# Side-chain edits at the interface of a nanobody and a Bacillales flavoprotein

The target was a flavoprotein from Bacillales, possibly a single domain of it.

Target sequence: MISKDYKAREISAGELVDFGYKESITGWEQGFNFAKEEGNKWDLNEVSIIPLREDEIMAILSATLVIDGKKLDNVSLFFQTFKKQEKNDWKLIRSYIETGVPKENINKIQFK

Starting nanobody, numbered sequentially along its chain: EVQLVESGGGLVQAGGSLRLSCVASGINLSRNIVAWYRQPPGNERDWVATIYGGSTADADSVKGRFTVSRDNAKNTLYLQMNSLEPEDTATYYCWDYSNRIWGQGTLVTVSS

Backbone model:
């Protein structure tokens, strides 16, 4: 599901962090481990799907954690680029991630 | 070796303040879901607060009094505890969801 050539950039607490495939696997594992605990879940929402080129799309998702029914005060925006492989196989090749986005700002997103 | 080490606990009078630290080694906390839990004497561990990216949530019992934060350069999680009450007496633990690991704990005793 994730390309071995995957590249990501994340903005966290004013810091820019670049990472690749190995770090992305760790991130999936932590999300899975979090969701194993009773009362924990991810609140994931699709914001948009944008075709970029013939074999690439960008999915924009908002994500936050829920702990015993309580959502974190801010969300993360994930800008995920998927590239079509052979036989309708899609791989995540690139991400841009904004963390710490106030929830109310998601409601202000406008597409012309 | 992956390790989390809490410190900063001690004896404090009601109304006082303490700051707890959780220093990580062998892992990088900057992109992890990391939390504080506490275990009052004779009771189960209770969730206190979680930080992920630029987002936090805290339990109602500590809302407005405790603040979780992180210093990525020092690979350290903090819990600022203000307006302490005798009911806050507990061993405080940090938890990393990515590696499913607890620290050893640091004891906080709040006297009336």
């Amino acid at each position: 599901m994730i390309s071995k050539d995957y590249k990501a950039r994340e903005i966290s607490a004013g810091e820019l962090v670049d990472f690749g495939y190995k770090e992305s696997i760790t991130g999936w594992e932590q999300g899975f481990n979090f969701a194993k605990e009773e009362g924990n879940k991810w609140d994931l929402n699709e914001v948009s799907i944008i075709p970029l080129r013939e074999d690439e799309i960008m999915a924009i998702l908002s994500a936050t954690l829920v702990i015993d029914g309580k959502k974190l005060d801010n969300v993360s925006l994930f800008f995920q680029t998927f590239k079509k492989q052979e036989k309708n196989d899609w791989k995540l090749i690139r991400s841009y991630i904004e963390t710490g986005v106030p929830k109310e700002n998601i409601n202000k997103i406008q597409f012309k | 070796e992956v390790q989390l080490v809490e410190s900063g606990g001690g004896l404090v009078q009601a109304g006082g303040s303490l700051r707890l630290s959780c220093v990580a080694s062998g892992i990088n906390l900057s992109r992890n879901i990391v939390a504080w839990y506490r275990q009052p004497p004779g009771n189960e561990r209770d969730w206190v607060a979680t930080i992920y990216g630029g987002s936090t949530a805290d339990a109602d019992s500590v809302k407005g009094r405790f603040t979780v934060s992180r210093d990525n350069a020092k690979n350290t999680l903090y819990l600022q505890m203000n307006s302490l009450e005798p009911e806050d007496t507990a061993t405080y633990y940090c938890w990393d969801y990515s590696n499913r690991i607890w620290g050893q704990g640091t004891l906080v005793t709040v006297s009336s």

All structures and changes in binding described here were predicted by computation, and none was measured.

## CDR3 and CDR1 around target Gln30

The first candidate, Tyr97→Leu + Arg100→His, altered CDR3 of the starting design, the initial baseline. Tyr97 had packed against target Phe34 and hydrogen-bonded to Asn33 and Asn40, while Arg100 formed a salt bridge with target Glu37. The pair was predicted to diminish binding. No reliable pose emerged, perhaps because leucine lacks a hydroxyl and histidine is shorter and mostly uncharged.

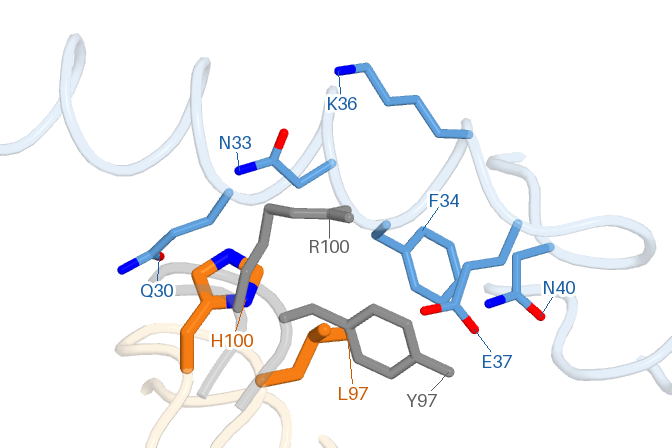
Tyr97→Leu + Arg100→His near target Asn33, Phe34 and Glu37, with old side chains gray, new ones orange and target residues blue. Only one of the repeated predictions is pictured each time, with dashes for its possible hydrogen bonds; some don't hold up in repeat predictions, and the text doesn't count them.

Ser98→Asn replaced a CDR3 residue resting against target Gln30. Predicted binding was essentially unchanged. The amide hydrogen-bonded to Gln30, but the binder's Arg31 and Ile33 lost their backbone bonds to that residue, suggesting an even trade.

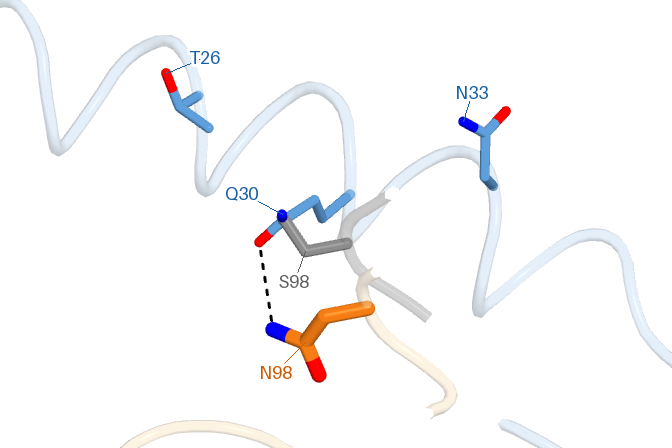
Ser98→Asn beside target Thr26, Gln30 and Asn33.

In CDR1, Arg31→Tyr removed a side chain that paired with target Glu10 and lay against Phe19. This was predicted to diminish binding. The complex could not be modelled with confidence; a neutral ring probably cannot replace a flexible cation beside glutamate.

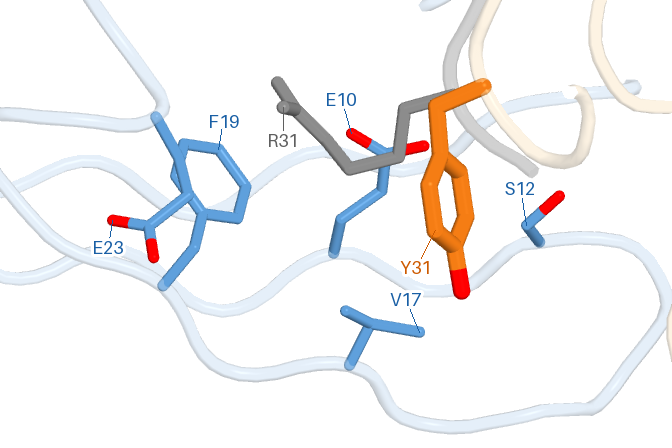
Arg31→Tyr near target Glu10, Val17 and Phe19.

Asn32→His changed a CDR1 residue that only grazed target Gln30, and it left predicted binding much as it was. Histidine merely brushed target Thr26 and Gln30, so the position seemed peripheral.

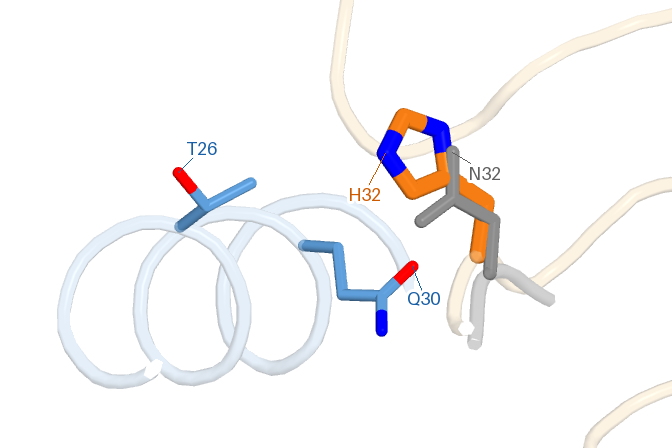
Asn32→His beside target Thr26 and Gln30.

Ile33→Thr concerned the CDR1 side chain nestled against target Gln30, Phe34, Trp42 and Leu65. Binding was predicted to diminish, and the pose became uncertain. A smaller, polar residue presumably suited this largely hydrophobic patch poorly.

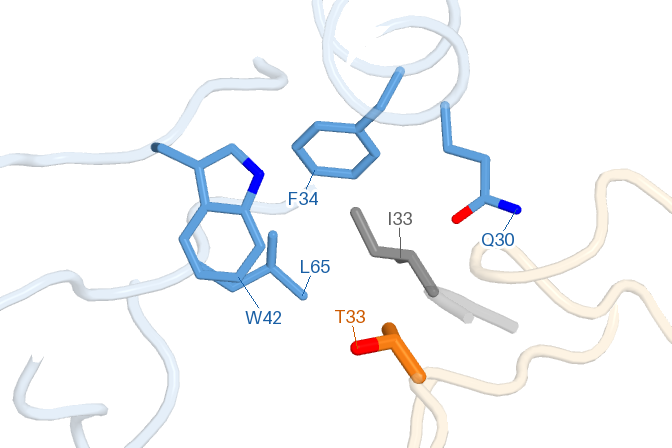
Ile33→Thr among target Gln30, Phe34, Trp42 and Leu65.

Ser30→Val + Ser98→Asn joined the earlier edit facing target Gln30 to one in CDR1, where serine had scarcely reached target Ser12. The candidate was predicted to boost binding and became the baseline. Val30 packed against target Val17 and made a backbone hydrogen bond with Ser12, while Asn98 bonded to Gln30. Since Asn98 alone had been neutral, the valine probably made the difference, by itself or in concert with it.

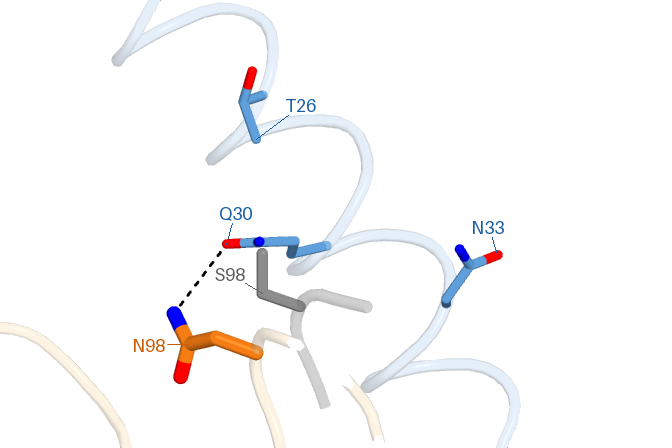
Ser98→Asn, one edit of the pair, near target Gln30 and Asn33.

## CDR2 and CDR1 along the target's strands and loops

The next candidate was Ile33→Val + Gly53→Tyr + Thr56→Asn. Ile33 had contacted target Phe34 and Leu65; in CDR2, Gly53 lay loosely by target Ser12, Ala13 and Thr99, and Thr56 hydrogen-bonded to target Asp73. Together the edits were predicted to diminish binding sharply. Without a dependable pose, reduced packing at position 33 and crowding at 53 remained conjectures.

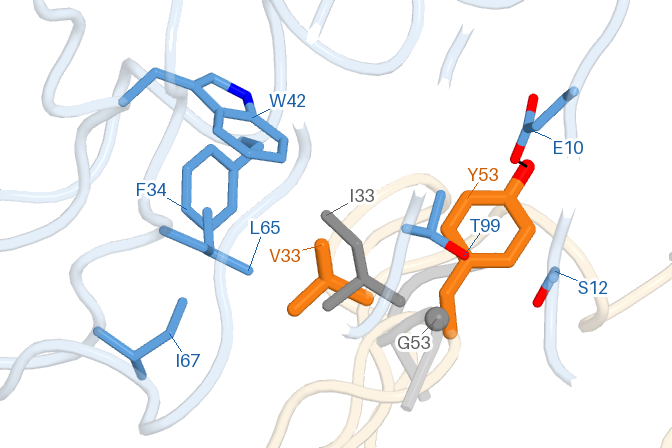
Gly53→Tyr and Ile33→Val near target Ser12, Phe34, Leu65 and Thr99.

Arg31→Pro + Ile33→Ser + Gly53→Arg changed the partner of target Glu10, the residue against target Phe34 and Leu65, and the same glycine. Binding was predicted to diminish greatly, with no convincing pose. Proline offers no charge and serine little hydrophobic surface, although no single edit could be blamed.

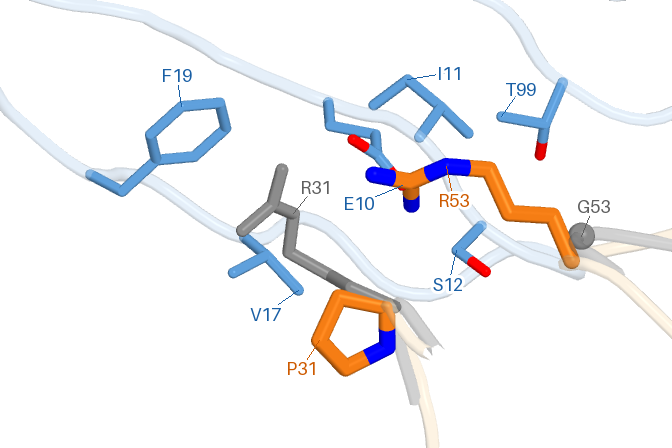
Gly53→Arg and Arg31→Pro near target Glu10, Ser12 and Thr99, with the variant laid onto the earlier design's pose.

Val30→Ile + Gly53→Val + Ala57→Val enlarged the residues at target Val17, near Thr99 and against Leu72, respectively. The prediction showed no appreciable change in binding. Ile30 met target Ser12, Ala13 and Glu15, Val53 met Thr99 and Gly100, and Val57 spread across Ile67, Lys70 and Leu72. These gains may have been offset as the binder's Arg31 lost packing against target Glu10 and Phe19.

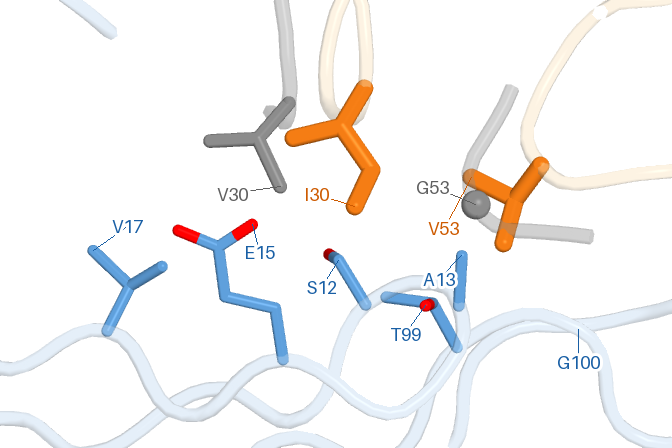
Gly53→Val and Val30→Ile near target Ser12, Glu15, Thr99 and Gly100.

Gly53→Val was then tested alone, at the site of faint contact with target Ser12, Ala13 and Thr99. It was predicted to diminish binding. Valine packed against Thr99, but the binder's Val30 left target Val17, hinting that the added bulk disturbed CDR1.

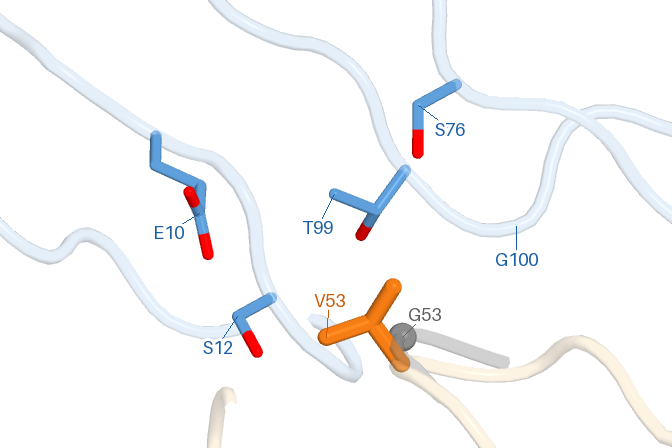
Gly53→Val near target Ser12, Thr99 and Gly100.

Asn28→Arg + Gly53→Val + Ala57→Val combined the CDR2 edits near target Thr99 and Leu72 with one at a CDR1 residue lacking any consistent partner. Predicted to boost binding, this set became the baseline. Arg28 formed a salt bridge with target Glu15, Val53 rested on Gly100, and Val57 again covered Ile67, Lys70 and Leu72, though the binder's Val30 lost its hold on target Ser12 and Val17. Comparison with the Ile30 candidate pointed toward the new charge pair without isolating it.

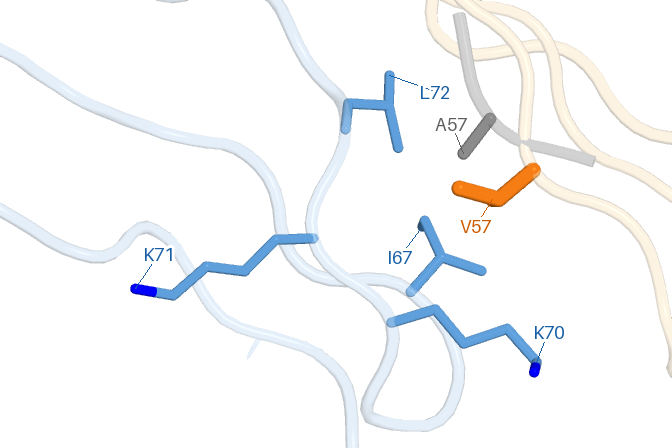
Ala57→Val beside target Ile67, Lys70 and Leu72.

## The CDR2 turn near target Asn74 and Gly100

In Tyr52→Gly + Val53→Phe + Ser55→Gly, the outgoing tyrosine had packed against target Trp42, Leu65 and Leu72, the valine touched Gly100, and the serine hydrogen-bonded to Asp73 and Asn74. The model predicted severely diminished binding. Phe53 reached target Trp42 and Thr99, but both glycines were nearly out of contact. The new ring apparently could not make up for the missing side chains.

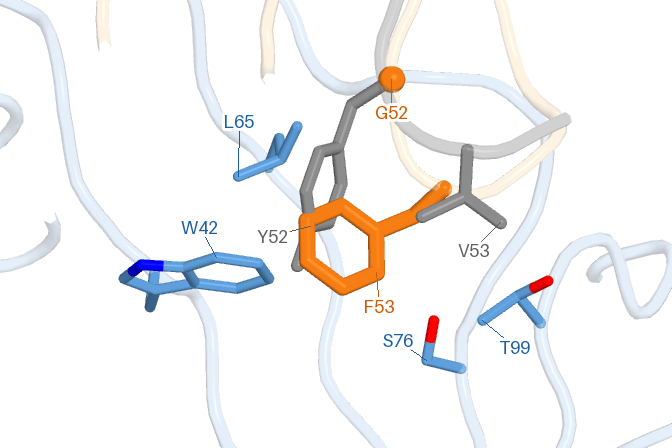
Val53→Phe and Tyr52→Gly near target Trp42, Leu65 and Thr99, with the old binder laid onto the new pose.

Val53→His placed an imidazole where valine had leaned on target Gly100. This edit was predicted to diminish binding. Histidine packed against target Thr99 instead and gained a backbone hydrogen bond with Asn74. The contacts offered no clear explanation.

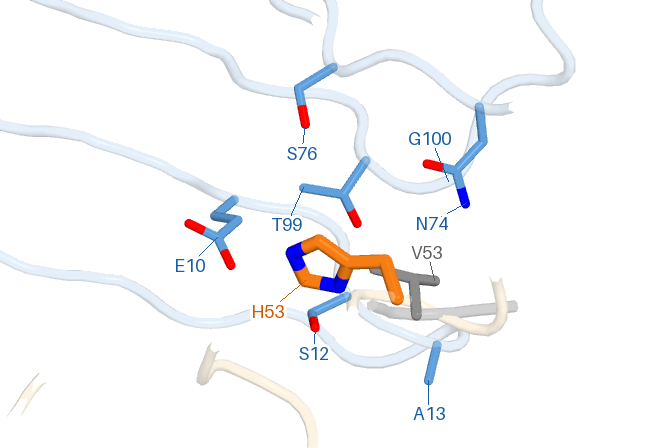
Val53→His near target Asn74, Thr99 and Gly100.

Val53→Tyr put a larger ring at the same site by target Gly100, and binding was predicted to diminish steeply. Tyrosine hydrogen-bonded to target Glu10 and packed against Ser12 and Thr99, but the binder's Arg28 lost its salt bridge with target Glu15. Accommodating a ring here probably shifted the surrounding interface.

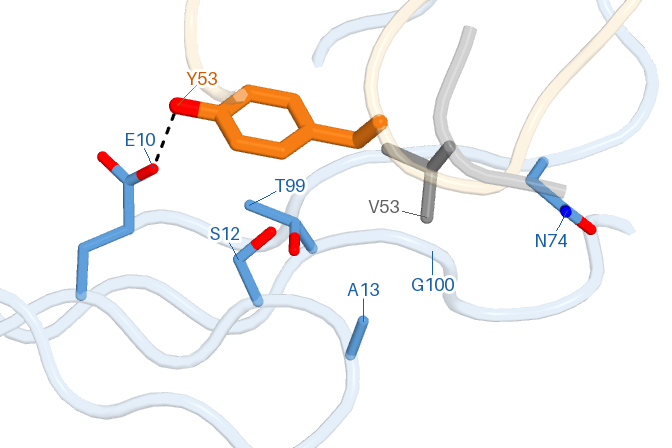
Val53→Tyr near target Glu10, Ser12 and Thr99.

Arg28→Ile + Val53→Gly replaced the residues facing target Glu15 and Gly100. Together they were predicted to diminish binding markedly. Ile28 found no lasting partner, and Gly53 only skimmed the target. Because glycine had outperformed valine in an earlier baseline, the lost salt bridge was the likelier cause.

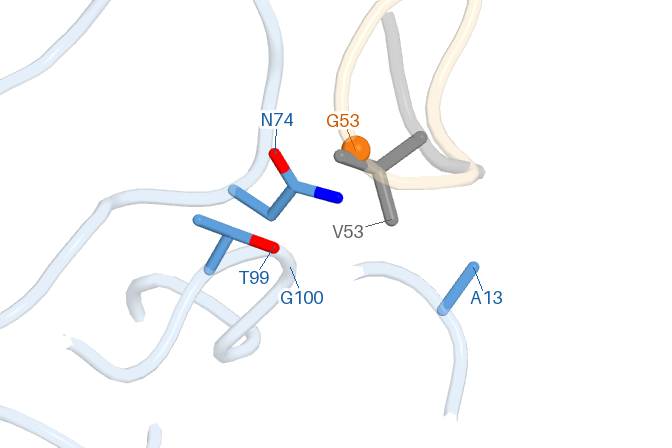
Val53→Gly, one edit of the pair, near target Asn74, Thr99 and Gly100.

Gly54→Asn added a side chain where the binder had made only glancing contact with target Asn74. It was predicted to boost binding substantially and was carried into the baseline. Asn54 hydrogen-bonded to target Asn74 and to the backbone of Gly100, against which it also packed, while the binder's Tyr52 gained a backbone bond with Asn74. An amide can both donate and accept hydrogen bonds, which plausibly let it bridge these target loops.

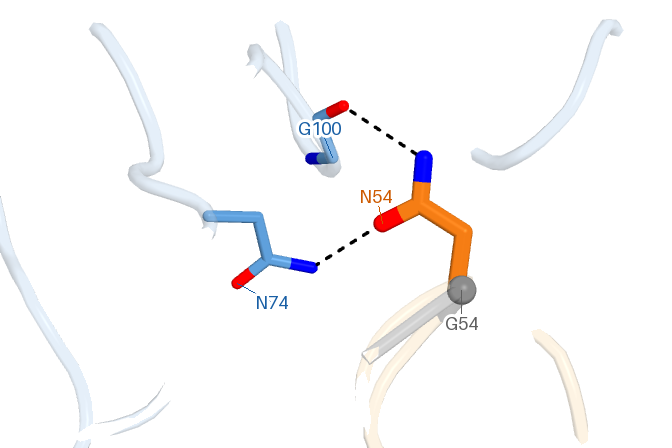
Gly54→Asn with target Asn74 and Gly100.

Asn54→Leu + Asp58→Glu + Asn98→Asp altered that bridge, a CDR2 residue at the fringe of target Lys70, and the CDR3 residue bonded through backbone to target Gln30. Binding was predicted to diminish considerably. Leu54 packed against target Ala13 and Gly100 without hydrogen bonding, whereas Glu58 and Asp98 kept their predecessors' contacts. Loss of the amide at position 54 was thus the most plausible reason, though it was not tested separately.

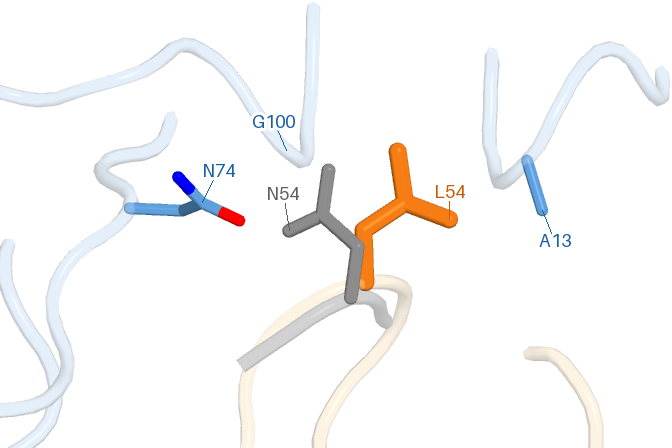
Asn54→Leu near target Ala13, Asn74 and Gly100.

## The interface as a whole

The best design carried Asn28→Arg + Ser30→Val + Gly53→Val + Gly54→Asn + Ala57→Val + Ser98→Asn. It had a confidently modelled interface and was predicted to bind far better than the starting nanobody.

Its sequence was: EVQLVESGGGLVQAGGSLRLSCVASGIRLVRNIVAWYRQPPGNERDWVATIYVNSTVDADSVKGRFTVSRDNAKNTLYLQMNSLEPEDTATYYCWDYNNRIWGQGTLVTVSS

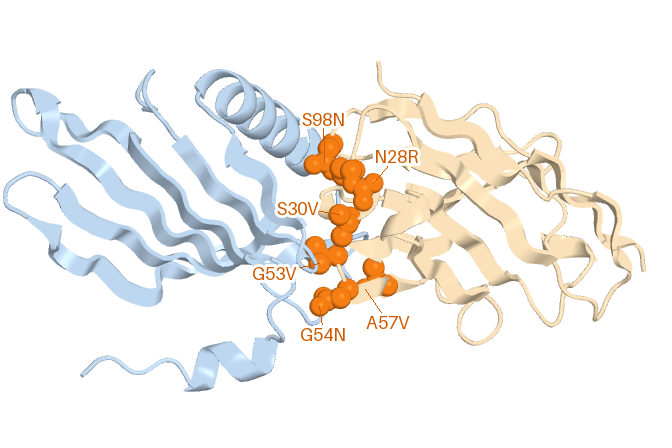
The final complex, with the target pale blue, the binder pale orange and side chains that differ from the start as orange spheres.

The predictions favored a hydrophobic center, with binder Ile33, Tyr52, Val57 and Tyr97 covering target Phe34, Trp42, Leu65, Ile67 and Leu72. Around it, binder Arg28, Arg31 and Arg100 paired with target Glu15, Glu10 and Glu37, and a small hydrophobic residue suited binder position 30. Framework Trp47 and Asp60, never edited, met target Ile67 and Lys70. The CDR2 turn called for short polar side chains: Ser55 beside target Asp73 and, above all, Asn54 between target Asn74 and Gly100.

Among binder edits, the predictions argued against rings at position 53, smaller or polar residues at 33, and removal of the arginines or of the tyrosines at 52 and 97, although several of these were tested only in combination. Even valine at position 53 appeared in a favorable candidate only alongside other edits.